# Mutating a minibinder against YhcF

The target was YhcF, a GntR-family DNA-binding transcriptional regulator from Eubacteriales.

Target sequence: MEFRTDIPIYRQIATSIKEQIASGCLHPGDKLLSVREYSVFYEVSALTIQRAMQLLDREGVIHSQKGVGSFVKDGAGEIVKKDMVARLVKEFVTSMKNTGASKDEIMKLVEREAGEQEYDGT

Starting binder: SIREELERKRAEYGRMIARAERMLSASRSGKAKYSPQKIAQIMRLRDFYKSAYNFVEALLKELQ

Backbone model:
């Protein structure tokens, strides 16, 4: 995987695993690949995978059983959905600020798209 | 640009497909041992990135 330089690699791996959960590639109760297997797949150190797995555990997306492995937690889908929405909002706001849009302009655009009406309210 | 970002994503997804396929090939040749559950999981990873690759390909076609 080719990683962005502005985000820690272990966070990008955790996001990739959440995307697999959201798409149905991973289901609640599934046993995750091992640290070694993820290290092969992502081409990163075992330490980087361990950090990604620890983050997922802390977020309630997976749980680990020592000597057994790590498993997708019940309710991971809700957590992942909430995280994906938050990330999309952050990316949208960042992109809009980069075009020079003000806070008020951003809020107006969001209100219009969410309201199904094409006109500003009066 | 959006085109350049999509081309970068396409290249990334292609590499992820290739890595999953190398892991499956290593299992078939005996160079790696994966349980049937892990083989199925690696196959689903491959298919996930194939779908993402095909979606980006379709978007790039519409930009031409």
């Amino acid at each position: 995987m080719e990683f962005r330089t502005d985000i820690p690699i272990y966070r990008q791996i955790a996001t990739s695993i959440k995307e697999q959960i959201a798409s149905g590639c991973l289901h609640p109760g599934d046993k995750l690949l091992s640290v070694r297997e993820y290290s092969v797949f992502y081409e990163v150190s075992a330490l980087t995978i361990q950090r990604a797995m620890q983050l997922l555990d802390r977020e309630g997306v997976i749980h680990s059983q020592k000597g057994v492995g790590s498993f997708v937690k019940d309710g991971a889908g809700e957590i992942v959905k909430k995280d994906m929405v938050a990330r999309l909002v952050k990316e949208f706001v960042t992109s809009m600020k980069n075009t020079g849009a003000s806070k008020d302009e951003i809020m107006k655009l969001v209100e219009r798209e969410a309201g199904e009406q094409e006109y500003d309210g009066t | 640009s959006i085109r350049e970002e999509l081309e970068r994503k396409r290249a990334e997804y292609g590499r992820m497909i290739a890595r999953a396929e190398r892991m499956l090939s290593a299992s078939r040749s005996g160079k790696a041992k994966y349980s049937p559950q892990k083989i199925a999981q690696i196959m689903r990873l491959r298919d996930f990135y194939k779908s993402a690759y095909n979606f980006v390909e379709a978007l790039l076609k519409e930009l031409q």

Every structure and binding outcome here was predicted by computation, not measured.

## Gln41 to Asn, Leu45 to Val

Asparagine in place of the binder's Gln41, with valine in place of Leu45, was likely a large setback against the starting design, the initial reference. On the second helix, Gln41 had rested against target Leu26 and Leu33, and Leu45 against target Gln20, Cys25 and Phe41. The mutant could not be placed reliably, perhaps because shorter side chains fell short of this largely hydrophobic patch.

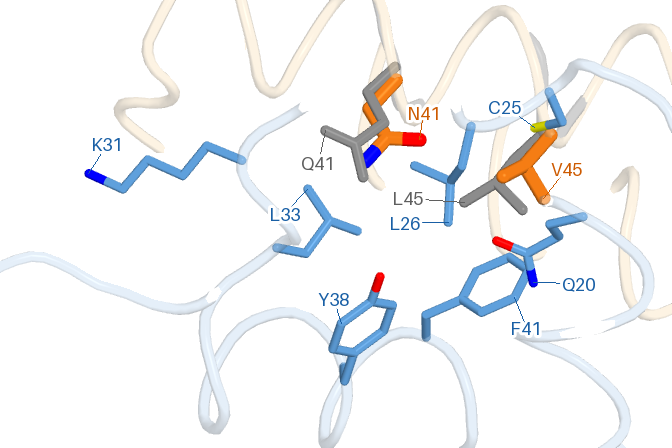
Asn41 and Val45 laid onto the earlier pose near target Leu26, Leu33 and Phe41, with old side chains gray, new ones orange and target residues blue. Dashes in these pictures mark polar contacts in a single prediction; the discussion ignores those that don't recur across predictions.

## Arg19 to Gln, Arg44 to Asn, Leu45 to Val

Glutamine in place of Arg19, asparagine in place of Arg44 and valine in place of Leu45 impaired predicted binding. Arg19, on the first helix, had formed a salt bridge with target Glu43, and Arg44 with target Asp30. Both charges went while Leu45 shrank, and the uncertain pose left the blame unassigned.

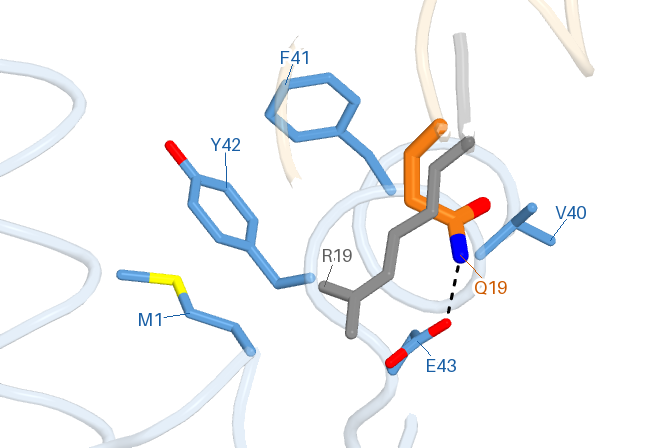
Glutamine in place of Arg19, near target Val40, Phe41 and Glu43.

## Arg19 to Phe, Arg44 to Val

With phenylalanine in place of Arg19 and valine in place of Arg44, the binder was predicted to underperform the reference badly. No dependable pose emerged. Neither hydrophobic side chain could pair with the target's acids, nor could valine's reproduce Arg44's hydrogen bond to the backbone of target Cys25.

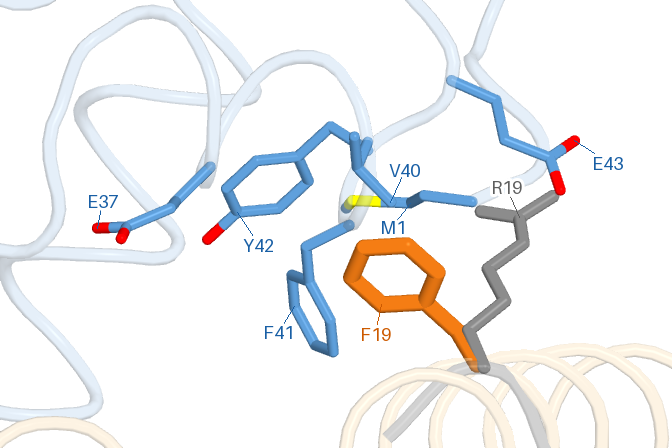
Phe19 laid onto the earlier pose near target Met1, Phe41 and Glu43.

## Tyr49 to Phe

Phenylalanine in place of Tyr49 left the binder's predicted hold as it was. This second-helix residue lost its hydrogen bond to target Ser16 but still lay against target Phe41, suggesting that the hydroxyl was dispensable here.

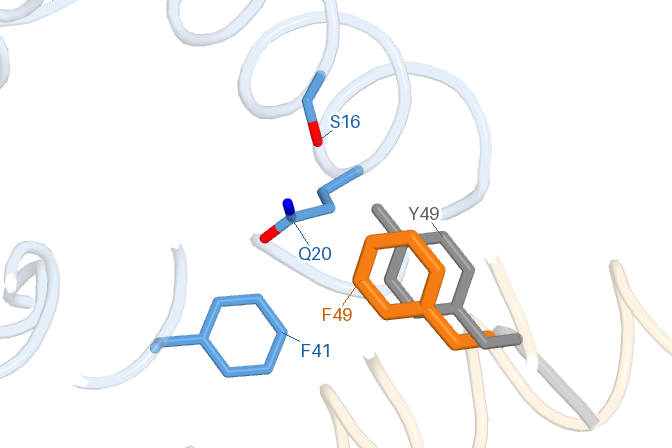
Phenylalanine in place of Tyr49, near target Ser16 and Phe41.

## Leu45 to Phe

Introducing phenylalanine in place of Leu45 brought a decline in predicted binding. The mutant's pose was unresolved, but since valine had also featured in weaker mutants, the space among target Gln20, Cys25 and Phe41 may have needed leucine's shape as well as its hydrophobicity.

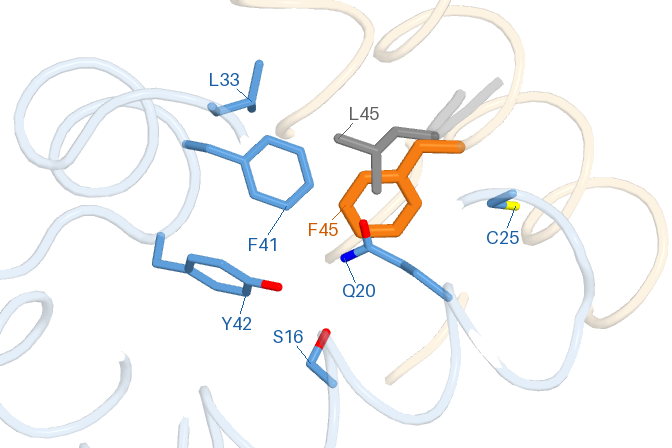
Phenylalanine in place of Leu45, among target Gln20, Cys25 and Phe41.

## Glu12 to Ala, Arg15 to Tyr, Phe48 to Asp

Alanine in place of Glu12, tyrosine in place of Arg15 and aspartate in place of Phe48 were likely a major setback. On the first helix, Glu12 had only grazed target Met1 and Glu2, while Arg15 had paired with Glu2. On the second, Phe48 had covered target Ser23. Burying a charge there could have been costly, though no trustworthy pose supported that explanation.

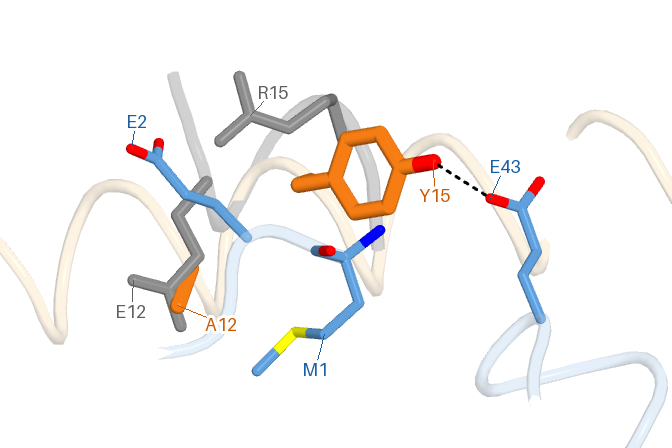
Tyr15 and Ala12 near target Met1, Glu2 and Glu43.

## Arg19 to Ile, Lys38 to Met, Leu45 to Tyr

Isoleucine in place of Arg19, methionine in place of Lys38 and tyrosine in place of Leu45 weakened predicted binding and left the pose in doubt. The mutant gave up the charges that had paired with target Glu43 and Glu37. It also put another ring at position 45, where phenylalanine alone had hurt.

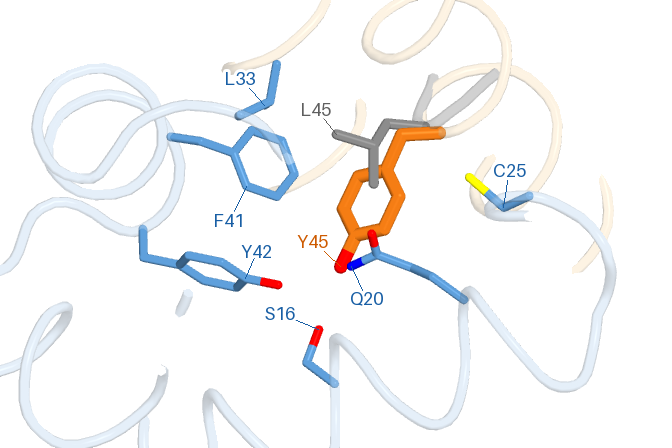
Tyr45 laid onto the earlier pose near target Gln20, Cys25 and Phe41.

## Arg15 to Glu, Arg22 to Lys, Ile42 to Trp

With glutamate in place of Arg15, lysine in place of Arg22 and tryptophan in place of Ile42, the modelled binder performed like the reference. Ile42 had touched only target Leu33, whereas Trp42 also reached Glu37 and Phe41. That gain may have offset losses on the first helix: both mutated arginines' salt bridges vanished, Glu15 sat near the like-charged target Glu43, and the binder's Met23 lost some packing.

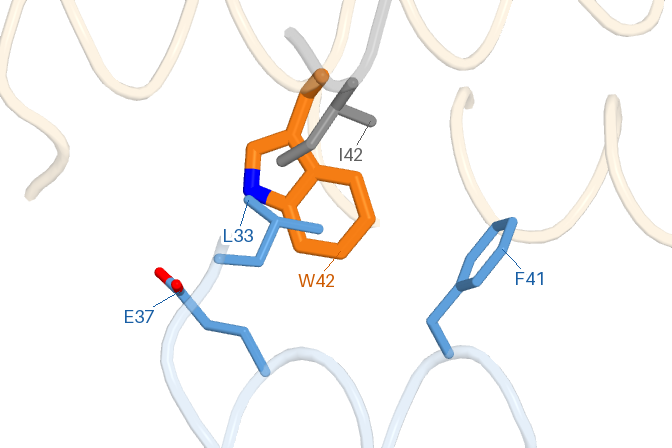
Tryptophan in place of Ile42, beside target Leu33, Glu37 and Phe41.

## Tyr34 to Leu, Leu45 to Arg, Tyr49 to Phe

Leucine in place of Tyr34, arginine in place of Leu45 and phenylalanine in place of Tyr49 left the predicted hold far looser, with no clear pose. Phe49 had been harmless alone, so suspicion fell on the charge at hydrophobic position 45, or on losing the loop's Tyr34 from against target Glu37.

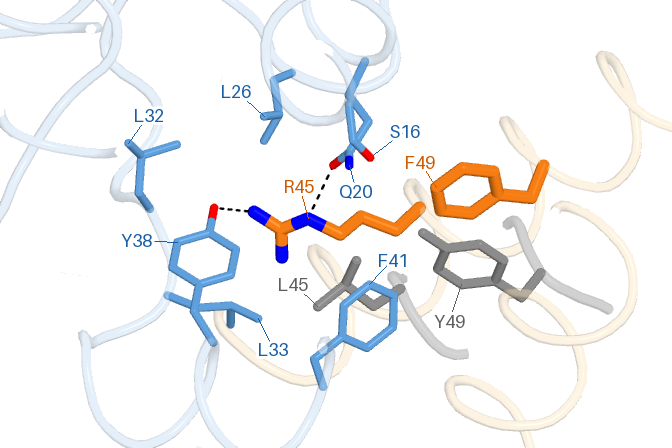
Arg45 and Phe49 near target Ser16, Gln20, Leu33 and Phe41.

## Arg15 to His

Introducing histidine in place of Arg15 produced no real shift in predicted binding. Histidine merely brushed target Glu2, so arginine's salt bridge there apparently contributed little.

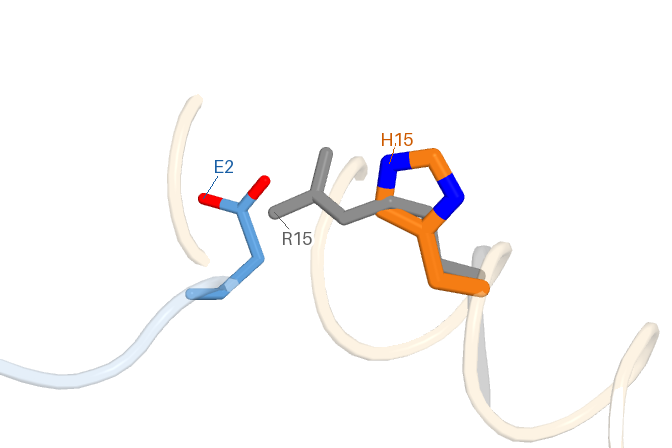
Histidine in place of Arg15, near target Glu2.

## Arg15 to Lys

Lysine in place of Arg15 was likely a wash. It preserved the salt bridge to target Glu2 without arginine's packing, yet matched the reference just as histidine had.

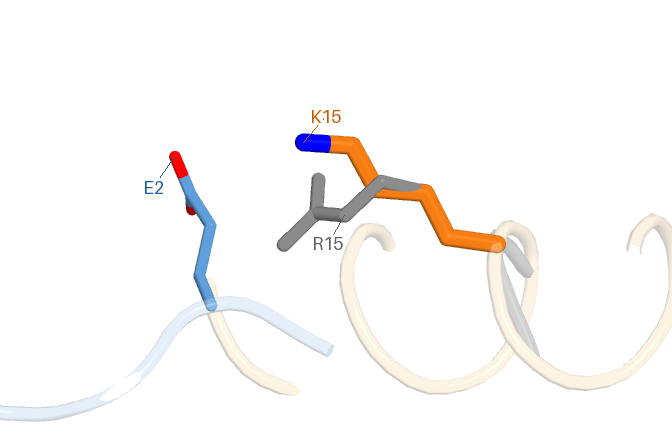
Lysine in place of Arg15 near target Glu2, with the old binder laid onto the new pose.

## Glu12 to Lys, Arg19 to Lys, Phe48 to Trp

Lysine in place of both Glu12 and Arg19, with tryptophan in place of Phe48, impaired predicted binding. Lys19 kept the charge that had paired with target Glu43, while Trp48 added bulk where phenylalanine had met target Ser23. With the pose uncertain, contacts could not explain the loss.

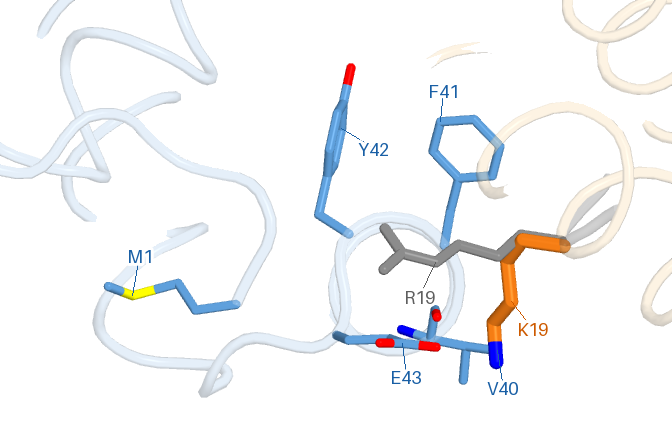
Lysine in place of Arg19, near target Phe41 and Glu43.

## Met16 to Leu, Arg19 to Gln

With leucine in place of Met16 and glutamine in place of Arg19, the binder was predicted to outperform the reference by a wide margin, and replaced it. Both residues let go of target Met1, but Leu16 stayed against target Phe41 and Tyr42. Gln19 traded the Glu43 salt bridge for a hydrogen bond to the backbone of target Val40, still touching Phe41 and Glu43. Elsewhere, the binder's Tyr49 gained a hydrogen bond to target Tyr42, and its Gln41 to the backbone of target Lys31.

The pair may have seated the helix better on the target's aromatic rings. Neither was tried alone, and Gln19 had earlier appeared in a weaker mutant, alongside Asn44 and Val45.

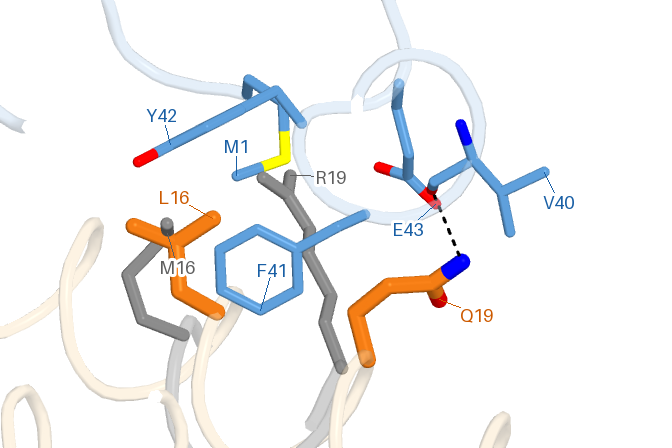
Leu16 and Gln19 beside target Val40, Phe41, Tyr42 and Glu43.

## Lys38 to Thr

Threonine in place of Lys38 tightened the predicted hold and was carried forward. Near the start of the second helix, a hydrogen bond replaced the salt bridge to target Glu37. A short, less flexible side chain may have engaged this acid at a lower cost in mobility. The contacts alone did not explain the gain, since the binder's Arg22 also parted from target Glu43, and its Ile42 from target Leu33.

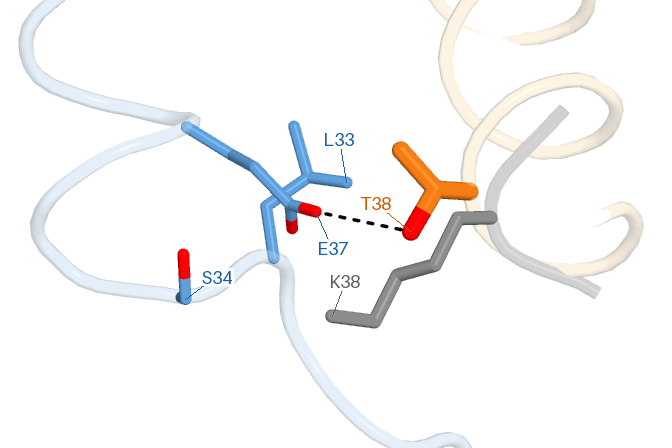
Threonine in place of Lys38, near target Leu33 and Glu37.

## Glu7 to Arg, Glu12 to Phe, Gln41 to Met

Introducing arginine in place of Glu7, phenylalanine in place of Glu12 and methionine in place of Gln41 improved predicted binding, giving a new reference. Position 7 made no lasting contact before or after. Phe12 settled against target Glu2 and Phe3, where glutamate had hardly reached the target. Met41 spanned target Leu26 and Leu33, while the reference's glutamine had packed only against Leu33. The binder's Arg22 also regained its salt bridge, and Tyr49 bonded to target Gln20. Added hydrophobic contact plausibly helped, though no mutation could be credited individually.

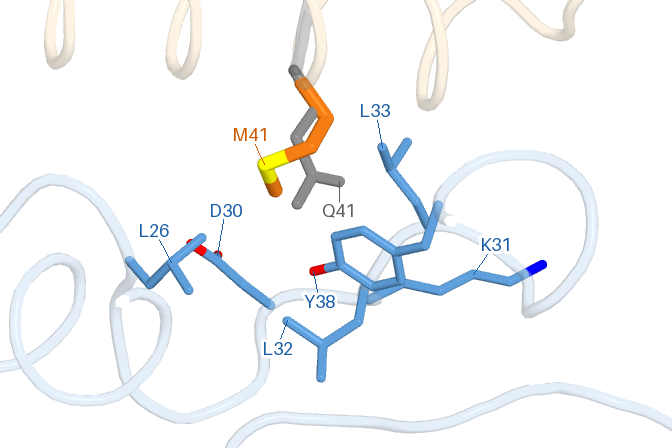
Methionine in place of Gln41, beside target Leu26 and Leu33.

## Leu16 to Val, Arg44 to Asn

Valine in place of Leu16, with asparagine in place of Arg44, was likely a wash. Val16 retained target Phe41 and Tyr42 and added Met1. Asn44 lost arginine's links to target His27 and Asp30 but kept the hydrogen bond to the Cys25 backbone. That bond may have sufficed, or new packing by the binder's Phe12 and Tyr49 on target Tyr42 may have compensated.

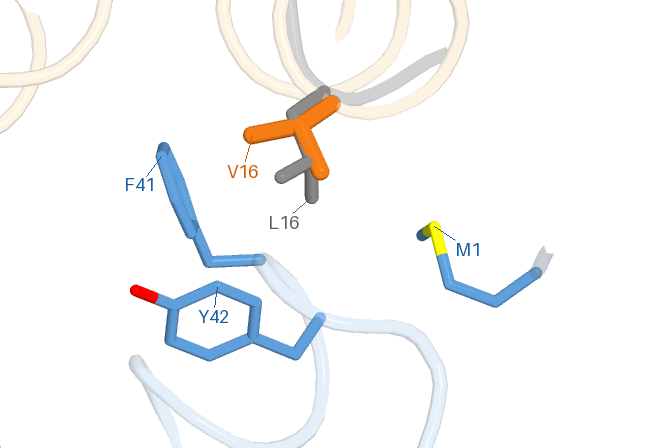
Valine in place of Leu16, near target Met1, Phe41 and Tyr42.

## Met41 to Trp

Tryptophan in place of Met41 weakened predicted binding. It kept target Leu26, touched Asp30 and hydrogen-bonded to the Lys31 backbone, but lost Leu33. Flexible methionine probably fitted the two leucines better than a rigid ring did.

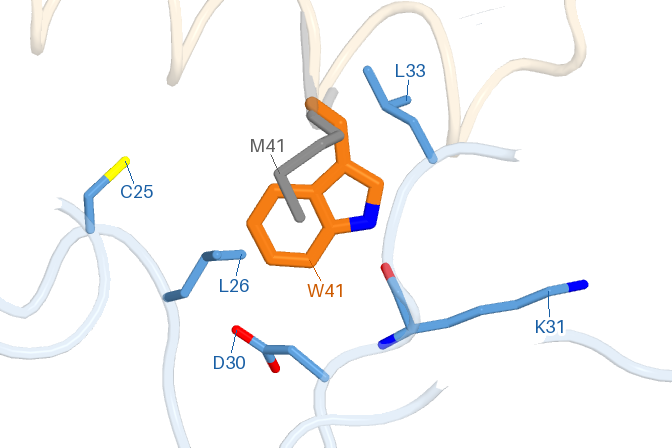
Tryptophan in place of Met41, near target Leu26, Asp30, Lys31 and Leu33.

## Arg15 to Gln

With glutamine in place of Arg15, the modelled binder matched the reference. Salt bridges to target Glu2 and Glu43 gave way to packing on Met1 and Glu2 and a hydrogen bond to the Glu2 backbone. Again, charge seemed optional here.

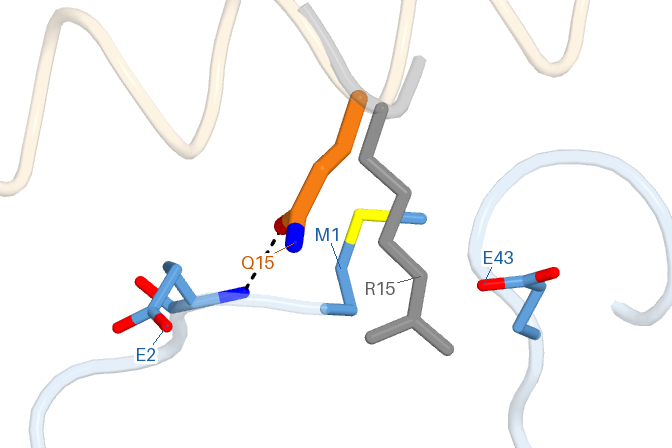
Glutamine in place of Arg15, near target Met1, Glu2 and Glu43.

## What the target wants from a binder

The best design carried Arg7, Phe12, Leu16, Gln19, Thr38 and Met41. It had a confidently modelled interface and was predicted to bind far better than the start.

Final binder: SIREELRRKRAFYGRLIAQAERMLSASRSGKAKYSPQTIAMIMRLRDFYKSAYNFVEALLKELQ

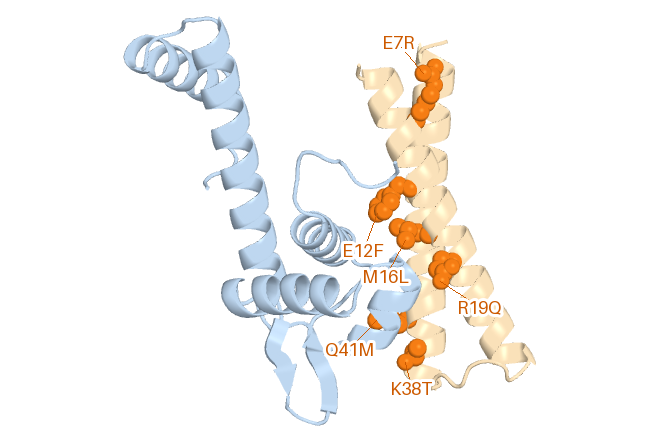
The final complex, with the target pale blue, the binder pale orange and side chains that differ from the start as orange spheres.

The predictions favored hydrophobic cover around target Phe41 and Tyr42, supplied by binder Leu16, Ala20, Met23, Leu45 and Tyr49. As parts of successful combinations, they also favored a ring at position 12 against target Phe3, and methionine at 41 across target Leu26 and Leu33. Phe48 covered target Ser23 and its neighbors.

At the polar contacts, they favored neutral hydrogen bond donors: threonine at 38 for target Glu37 and, paired with Leu16, glutamine at 19 for the target's Val40 backbone. Position 44 tolerated asparagine, alongside Val16, with its bond to the target's Cys25 backbone intact. Position 15 accepted several polar side chains.

The predictions argued against tryptophan at 41 and against replacing Leu45. Every mutant with a smaller, aromatic or charged residue at 45 fared worse, although only phenylalanine was tested alone.